Researcher: The target is a nitrogen fixation protein from Alphaproteobacteria: MMLIGVTSQNFKTITKHAAKTRRFIIYSVDANEQIEETKRLDLPIEESLKEYDRKAIHPIYAVDVLLTGSCGDKFKKRLKRFDVDVVETDEADPLHAIKAYRADMASQTH

The starting nanobody, numbered sequentially along its chain, is: QVQLQESGGGLVQPGGSLRLSCAASGFSVSDYDMSWVRQAPGEGREWVSSISSDLGTTYYADSVKGRFTIARDNVKNTLYLLMDSLKSDDTAVYYCARLPPPDSPGRISWGQGTQVTVSS

Predicted structure:
């Protein structure tokens, strides 16, 4: 089972500017590629990812992958420190973005 | 060679206490940010506690705050997690983690984990 988060201000579409986003949808992907929404995170303003850098405690660090419309390299490095891969996507629909990510990862196996 | 070896897990009744140990070798526990991370079967990992390398500042997830204490012993080069008031929701494999420096290309170094089971 893999946990995939998406940044989503409206809890419907994937949004940009991951470092400033406090809202996330969390999905699980099982061995049969079935995707289920498991949780929504709507965090207070003081719990932005920039404030969690040194604490090493943030609810989104539970995921394996974070999909977002855009983010900076510093943000990607910050999450990579906690084994969270950040992937940018042009897809607005979370399920389509997750399927595209899973297909891309399958094509990269050796 | 960096190695982390957890111990001290086991079966305990609700309300009980355990002390987890993470013996480190190949580096000093005072030089790195260190964390305890737990994972129950079929669930995502949860970062439950950390201690900073600079000032030894401690941090806790809300789910364990007030019940768990992270500490380190620089002489024994060991990281601890003191767990009190244990609940069934605390049942998981607990991993010790050494975090790379913030601007480093390195990866997390993980221990093998120790099982904690809270059951009546």
């Amino acid at each position: 089972m893999m946990l995939i988060g998406v940044t989503s201000q409206n809890f419907k579409t994937i949004t940009k500017h991951a470092a400033k986003t406090r809202r996330f949808i969390i999905y699980s992907v099982d061995a049969n590629e079935q995707i289920e929404e498991t949780k929504r995170l709507d965090l207070p303003i003081e719990e932005s990812l920039k404030e969690y850098d040194r604490k090493a405690i943030h609810p989104i660090y539970a995921v394996d992958v974070l999909l977002t419309g855009s983010c900076g390299d510093k943000f990607k490095k910050r999450l990579k420190r906690f084994d969270v891969d950040v992937v940018e996507t042009d897809e607005a629909d979370p399920l389509h973005a997750i399927k595209a990510y899973r297909a891309d990862m399958a094509s990269q196996t050796h | 060679q960096v190695q982390l070896q957890e111990s001290g897990g086991g079966l305990v009744q609700p309300g009980g206490s355990l002390r987890l140990s993470c013996a480190a070798s190949g580096f000093s526990v005072s030089d790195y940010d260190m964390s305890w991370v737990r994972q129950a079967p079929g669930e995502g990992r949860e970062w439950v506690s950390s201690i900073s390398s600079d000032l030894g500042t401690t941090y806790y997830a809300d789910s364990v705050k007030g019940r768990f204490t992270i500490a380190r012993d620089n002489v024994k080069n060991t990281l601890y997690l003191l767990m009190d008031s244990l609940k069934s929701d605390d049942t998981a494999v607990y991993y010790c983690a050494r975090l790379p420096p913030p601007d480093s290309p390195g990866r997390i170094s993980w221990g093998q984990g120790t099982q904690v089971t809270v059951s009546s």

Modeller: All structures and outcomes here are computed, so each verdict reflects a prediction rather than a measurement.

Researcher: How does the nanobody fare with R107E+I108W in CDR3?

Modeller: It ranks far lower than the starting design, which remains the reference. Originally, Arg107 forms a salt bridge with target Asp83, and Ile108 rests against target Arg81, Phe82 and Asp83. The mutant has no reliable pose. Charge repulsion or tryptophan's bulk could be responsible, but the effects cannot be separated.

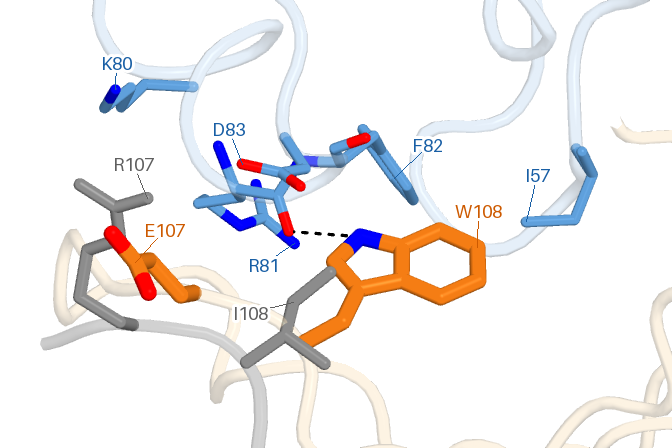
R107E+I108W is shown near target Lys80, Arg81, Phe82 and Asp83, with old side chains gray, new ones orange and target residues blue. In every panel, a dashed line is a polar contact in that particular model; a bond that most other predictions lack is treated as absent in the text.

Researcher: What about L99F+P101Q, in the same loop?

Modeller: The calculation strongly disfavors it. In the reference, Leu99 lies against target Arg81 and Phe82, while Pro101 only grazes that arginine. The mutant cannot be placed with confidence, so crowding by phenylalanine and loss of proline's stiffness are only possibilities.

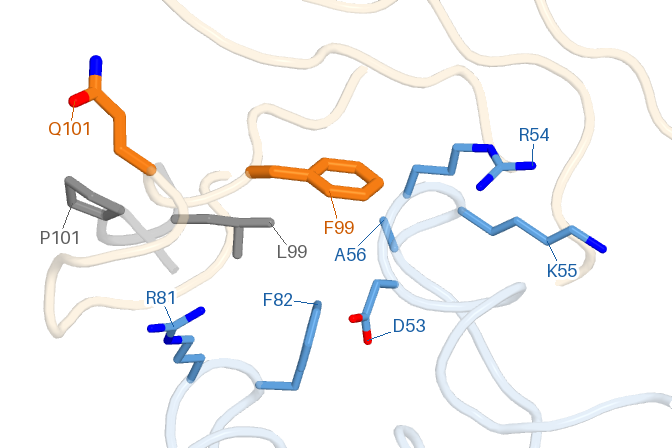
L99F+P101Q is shown with target residues including Arg81 and Phe82.

Researcher: And P100W, between those positions?

Modeller: Computed binding goes down sharply. Pro100 sits against target Arg81 and hydrogen bonds to it through the backbone. No dependable pose emerges with tryptophan, but a small, rigid ring probably suits this spot better than a large aromatic one.

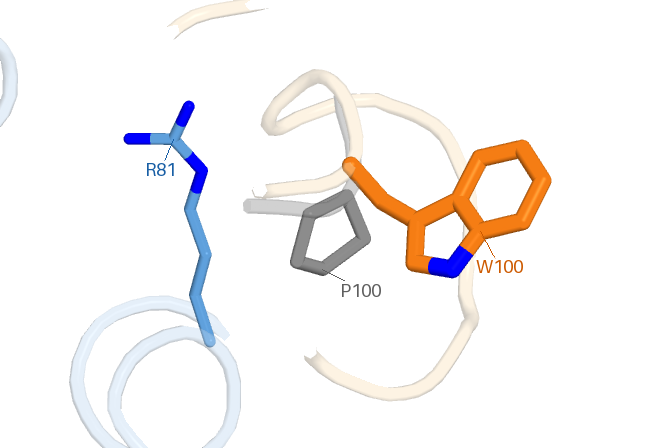
P100W is overlaid on the reference pose beside target Arg81.

Researcher: What happens with S53G+I108V, spanning CDR2 and CDR3?

Modeller: This mutant ranks lower. Ser53 only brushes target Arg54, whereas Ile108 covers target Arg81, Phe82 and Asp83. Valine might cover them less well, or glycine might loosen CDR2, but the new pose is too uncertain to say.

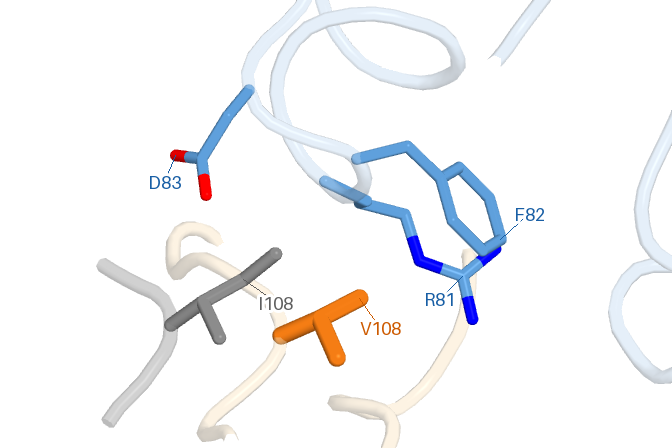
I108V is shown beside target Arg81, Phe82 and Asp83.

Researcher: How does P105N in CDR3 do?

Modeller: It ranks higher and becomes the reference. Pro105 has no consistent target partner, while Asn105 just reaches target Lys77. So faint a contact hardly explains the gain, though a polar residue may suit these basic surroundings.

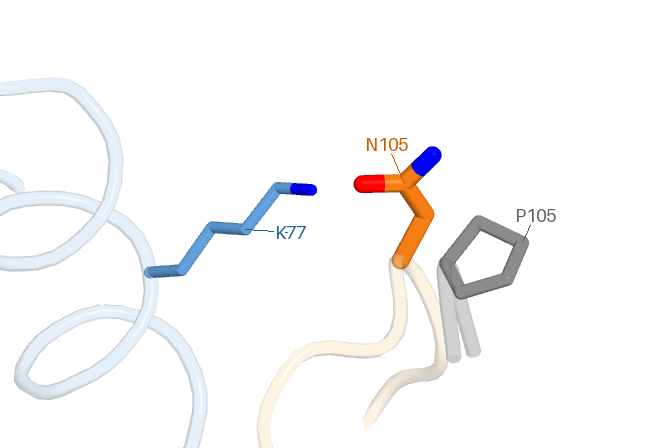
P105N is shown near target Lys77.

Researcher: With Asn105 in place, what does D33I+S35Y do in CDR1?

Modeller: It is predicted to be very harmful. Asp33 forms salt bridges with target Arg54 and Arg81, which isoleucine trades for contact with target Lys55. Ser35 skims target Ala56, whereas tyrosine presses against target Ile57 and Phe82. Binder Trp47 also gains contact with target Ile57, but binder Ile108 loses target Arg81 and Phe82. Lost charge pairing, displacement of CDR3 or both may outweigh the new contacts.

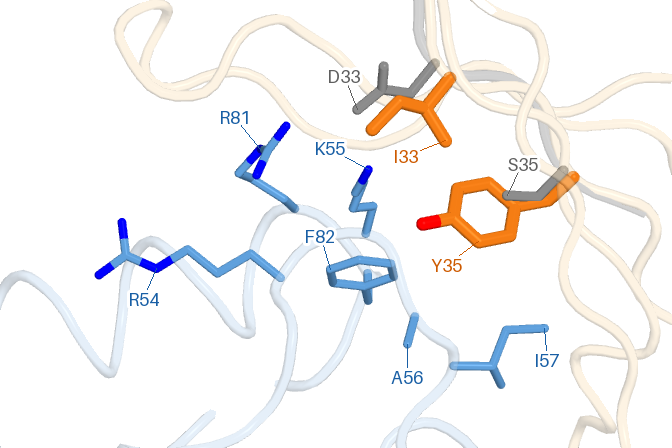
D33I+S35Y is shown with target Arg54, Lys55, Ile57, Arg81 and Phe82.

Researcher: What about S52L in CDR2?

Modeller: The ranking is essentially unchanged, so serine stays. Leucine turns a glancing contact with target Arg54 into a fuller one, and binder Pro102 now meets that arginine too. The added contact brings no evident benefit.

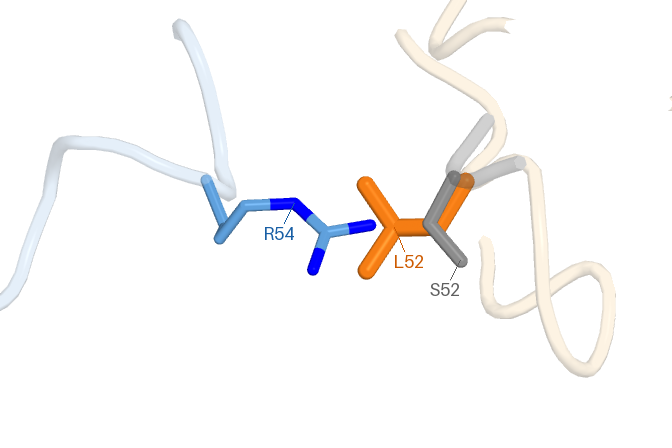
S52L is shown beside target Arg54.

Researcher: And S53Q next door?

Modeller: It is predicted to be harmless, but is not kept. Serine's faint contact with target Arg54 disappears and glutamine finds no lasting partner, suggesting that this side chain contributes little.

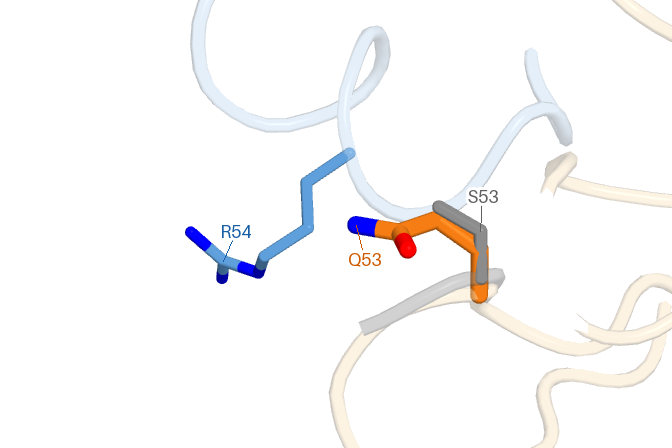
S53Q is shown near target Arg54.

Researcher: What does N105D do in CDR3?

Modeller: Computed binding holds level, and Asn105 stays. Aspartate turns the light contact with target Lys77 into a salt bridge. The cost of drawing charged groups away from water may offset their attraction.

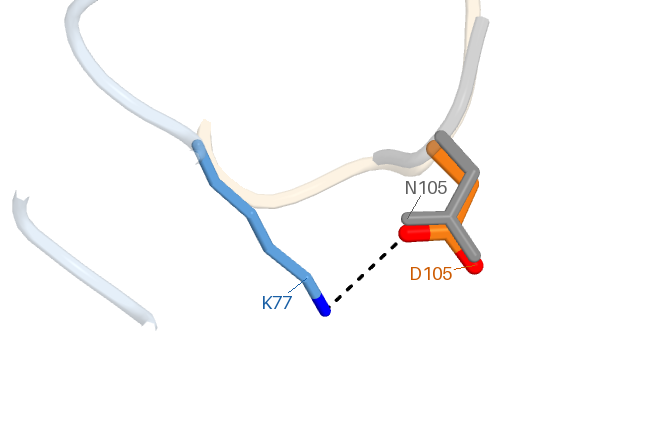
N105D is shown beside target Lys77.

Researcher: How about Y59W in CDR2?

Modeller: It ranks alongside the reference, which keeps tyrosine. Tyr59 leans on target Lys55, and tryptophan extends that contact to target Arg54. Either ring seems adequate against the lysine's long side chain.

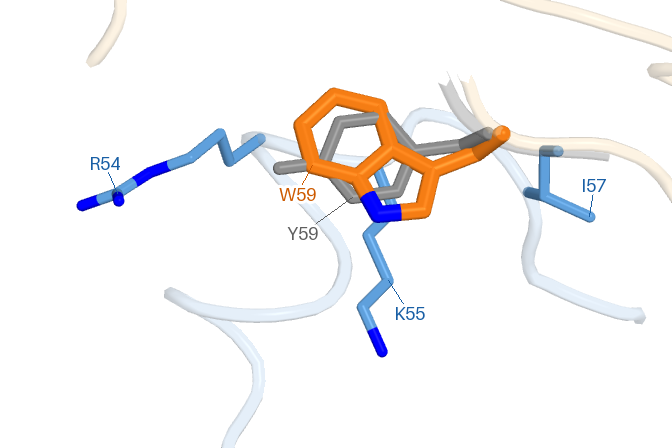
Y59W is shown with target Arg54, Lys55 and Ile57.

Researcher: What comes of G106D+I108P in CDR3?

Modeller: The calculation favors it, and both substitutions enter the reference. Gly106 has no regular contact, while aspartate lightly meets target Lys80 and Arg81. Pro108 covers target Arg81, Phe82 and Asp83, just as isoleucine does. Meanwhile, binder Asn105 settles against target Lys77 and hydrogen bonds to target Lys80 through both backbone and side chain, suggesting a better seated loop.

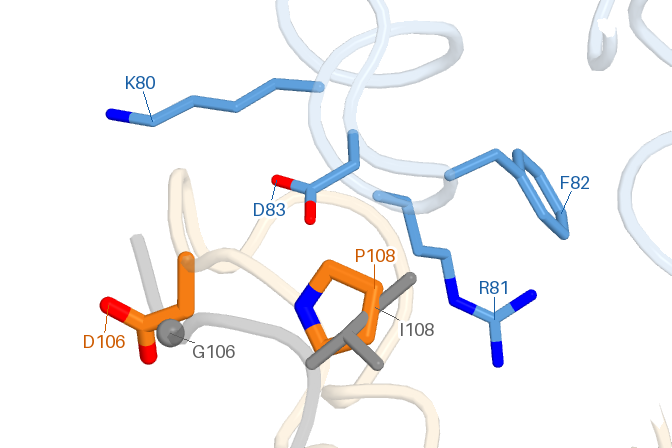
G106D+I108P is shown with target Lys80, Arg81, Phe82 and Asp83.

Researcher: What if P108I restores isoleucine while Asp106 remains?

Modeller: Computed binding goes down, so Pro108 stays. Position 108 touches the same target residues either way, but binder Asn105 loses its contacts with target Lys77 and Lys80. This isolates a contribution from proline, which probably restricts the backbone to a shape that positions Asn105.

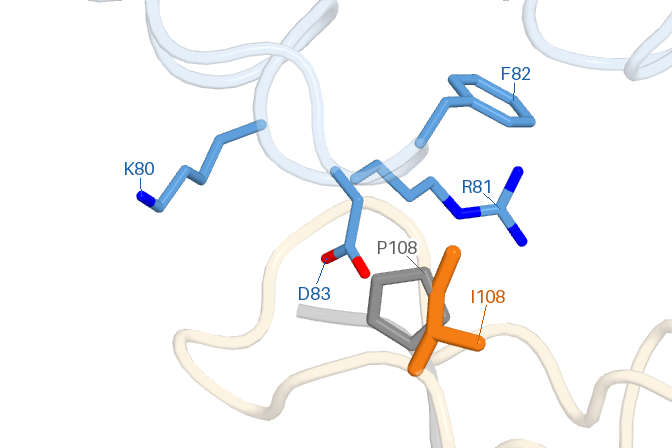
P108I is shown with target Lys80, Arg81, Phe82 and Asp83.

Researcher: How does N105D fare in this version of the loop?

Modeller: It again ranks about the same and is not adopted. Aspartate preserves the contact with target Lys77 and the backbone hydrogen bond to target Lys80, while the side-chain bond to Lys80 becomes a salt bridge. A neutral polar group appears sufficient.

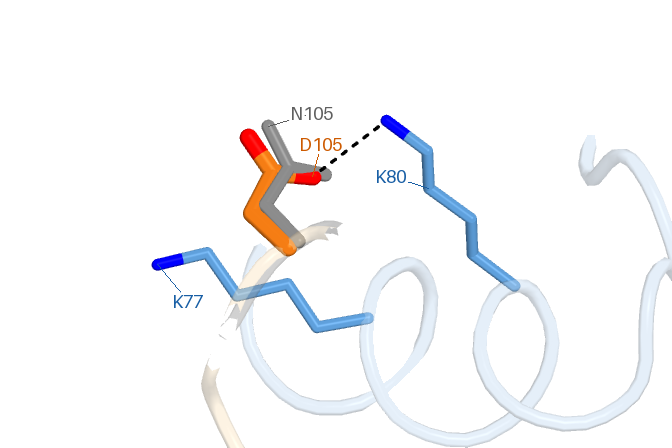
N105D is shown beside target Lys77 and Lys80.

Researcher: And P101W+P108Q, also in CDR3?

Modeller: That mutant ranks far lower. In the reference, Pro101 grazes target Arg81, and Pro108 rests on target Arg81, Phe82 and Asp83. Removing both prolines may unsettle the loop, though no trustworthy pose is available to show this.

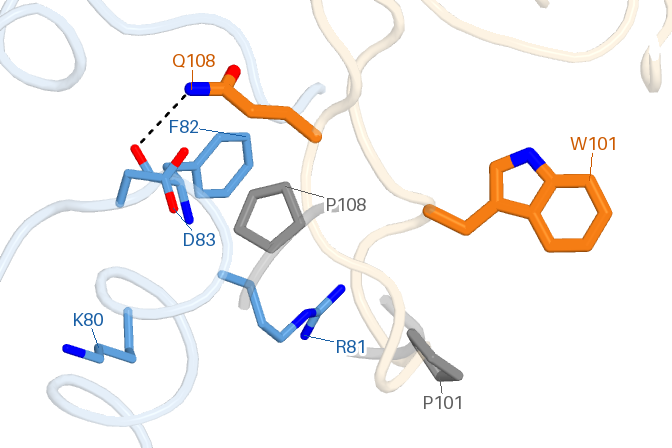
P101W+P108Q is shown with target Lys80, Arg81, Phe82 and Asp83.

Researcher: What does S50R do in CDR2?

Modeller: The calculation is indifferent, and serine is retained. Ser50 hydrogen bonds to the backbone of target Lys55. Arginine replaces that bond with slight contacts to target Lys55, Ala56, Ile57 and Phe82, so the bond seems replaceable.

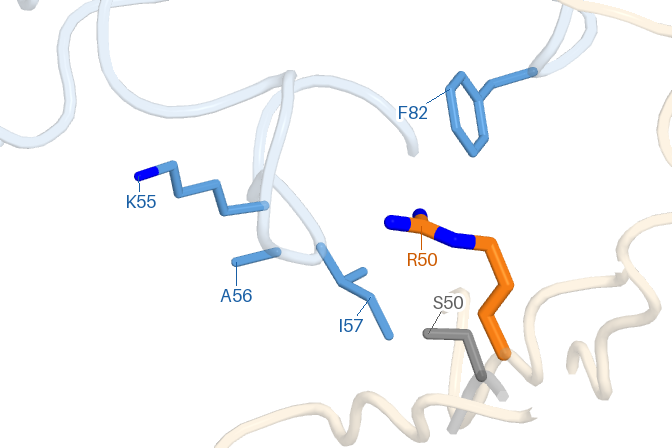
S50R is shown with target Lys55, Ala56, Ile57 and Phe82.

Researcher: What about S35P+D54L, across CDR1 and CDR2?

Modeller: Computed binding hardly moves, and the reference stands. Binder position 35 loses its light touch on target Ala56, and binder position 54 loses its salt bridge to target Arg54. Framework Arg45 also gives up contacts with target Ala62, Asp64 and the Phe82 backbone. The contacts do not explain why these losses are tolerated.

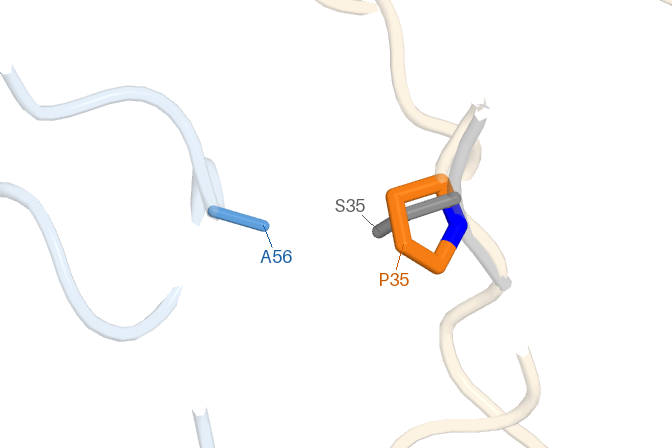
S35P is shown near target Ala56.

Researcher: And D54N alone?

Modeller: It is predicted to be harmless, though it is not carried forward. Asparagine drops the salt bridge to target Arg54 without finding another partner. Like the leucine mutant, it suggests that this charge pair is dispensable.

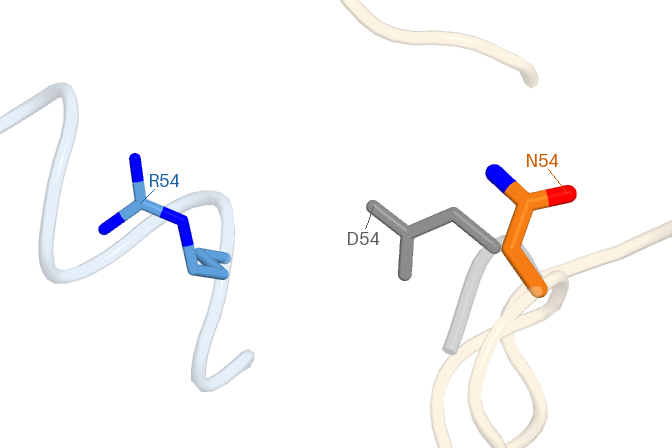
D54N is shown near target Arg54.

Researcher: How does R107N in CDR3 compare?

Modeller: It ranks about level, so arginine stays. Arg107 lies along target Lys80 and forms salt bridges with target Asp83 and Asp85. Asparagine keeps the lysine contact and hydrogen bonds to Asp83, so positive charge appears optional here.

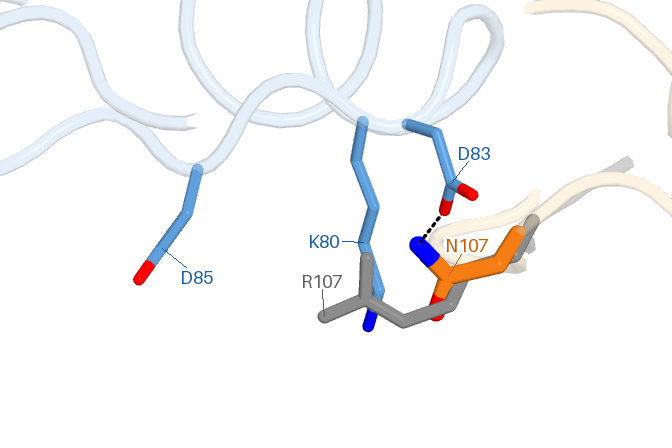
R107N is shown with target Lys80, Asp83 and Asp85.

Researcher: What happens with S52T+P102Q, in CDR2 and CDR3?

Modeller: The pair is predicted to be helpful and joins the reference. Ser52 has no persistent contact here, while threonine brushes target Arg54. Gln102 keeps proline's contact with target Arg81 and also reaches target Asp53. Binder Arg45 loses its salt bridge to target Asp64 and its close fit against target Ala62 and Asp83. Glutamine's reach may help, but neither substitution can be credited alone.

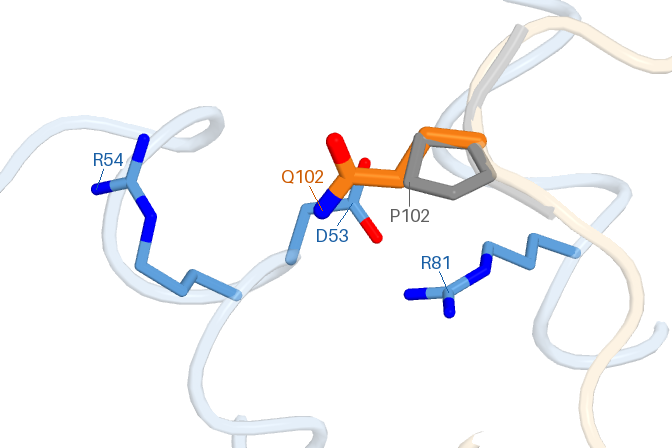
P102Q is shown with target Asp53, Arg54 and Arg81.

Researcher: Which design ranks highest overall?

Modeller: The one carrying S52T+P102Q+P105N+G106D+I108P, which ranks far above the start and has a confidently predicted interface. Its sequence is: QVQLQESGGGLVQPGGSLRLSCAASGFSVSDYDMSWVRQAPGEGREWVSSITSDLGTTYYADSVKGRFTIARDNVKNTLYLLMDSLKSDDTAVYYCARLPPQDSNDRPSWGQGTQVTVSS

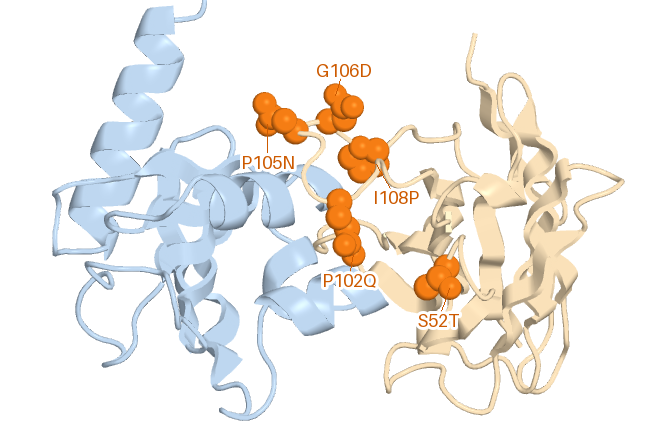
The whole final complex is shown with the target pale blue, the binder pale orange and side chains that differ from the start as orange spheres.

Researcher: What does this target want from a binder?

Modeller: The predictions favor compact side chains over target Arg81 and Phe82, supplied by binder Leu99, Pro100 and Pro108, with acidic Asp33 pairing with the arginine. They also favor asparagine or aspartate at binder position 105, facing target Lys77 and Lys80, and Gln102 together with Thr52. At binder position 107, arginine or asparagine can partner target Asp83, and either tyrosine or tryptophan at 59 suits target Lys55.

The framework contributes too, although no mutant probes these residues: binder Arg45 hydrogen bonds to the target backbone, Trp47 lies against target Tyr61 and Phe82, and Trp110 bonds to target Asp83.

The predictions disfavor tryptophan at binder position 100 and isoleucine in place of Pro108. Large aromatics at 35, 99, 101 or 108, an acid at 107 and loss of Asp33 also look risky, though that evidence comes from paired substitutions. Extra contact with target Arg54 or an added salt bridge to the target's lysines earns little alone, so the predictions seem to favor a well shaped CDR3 over simply adding contacts.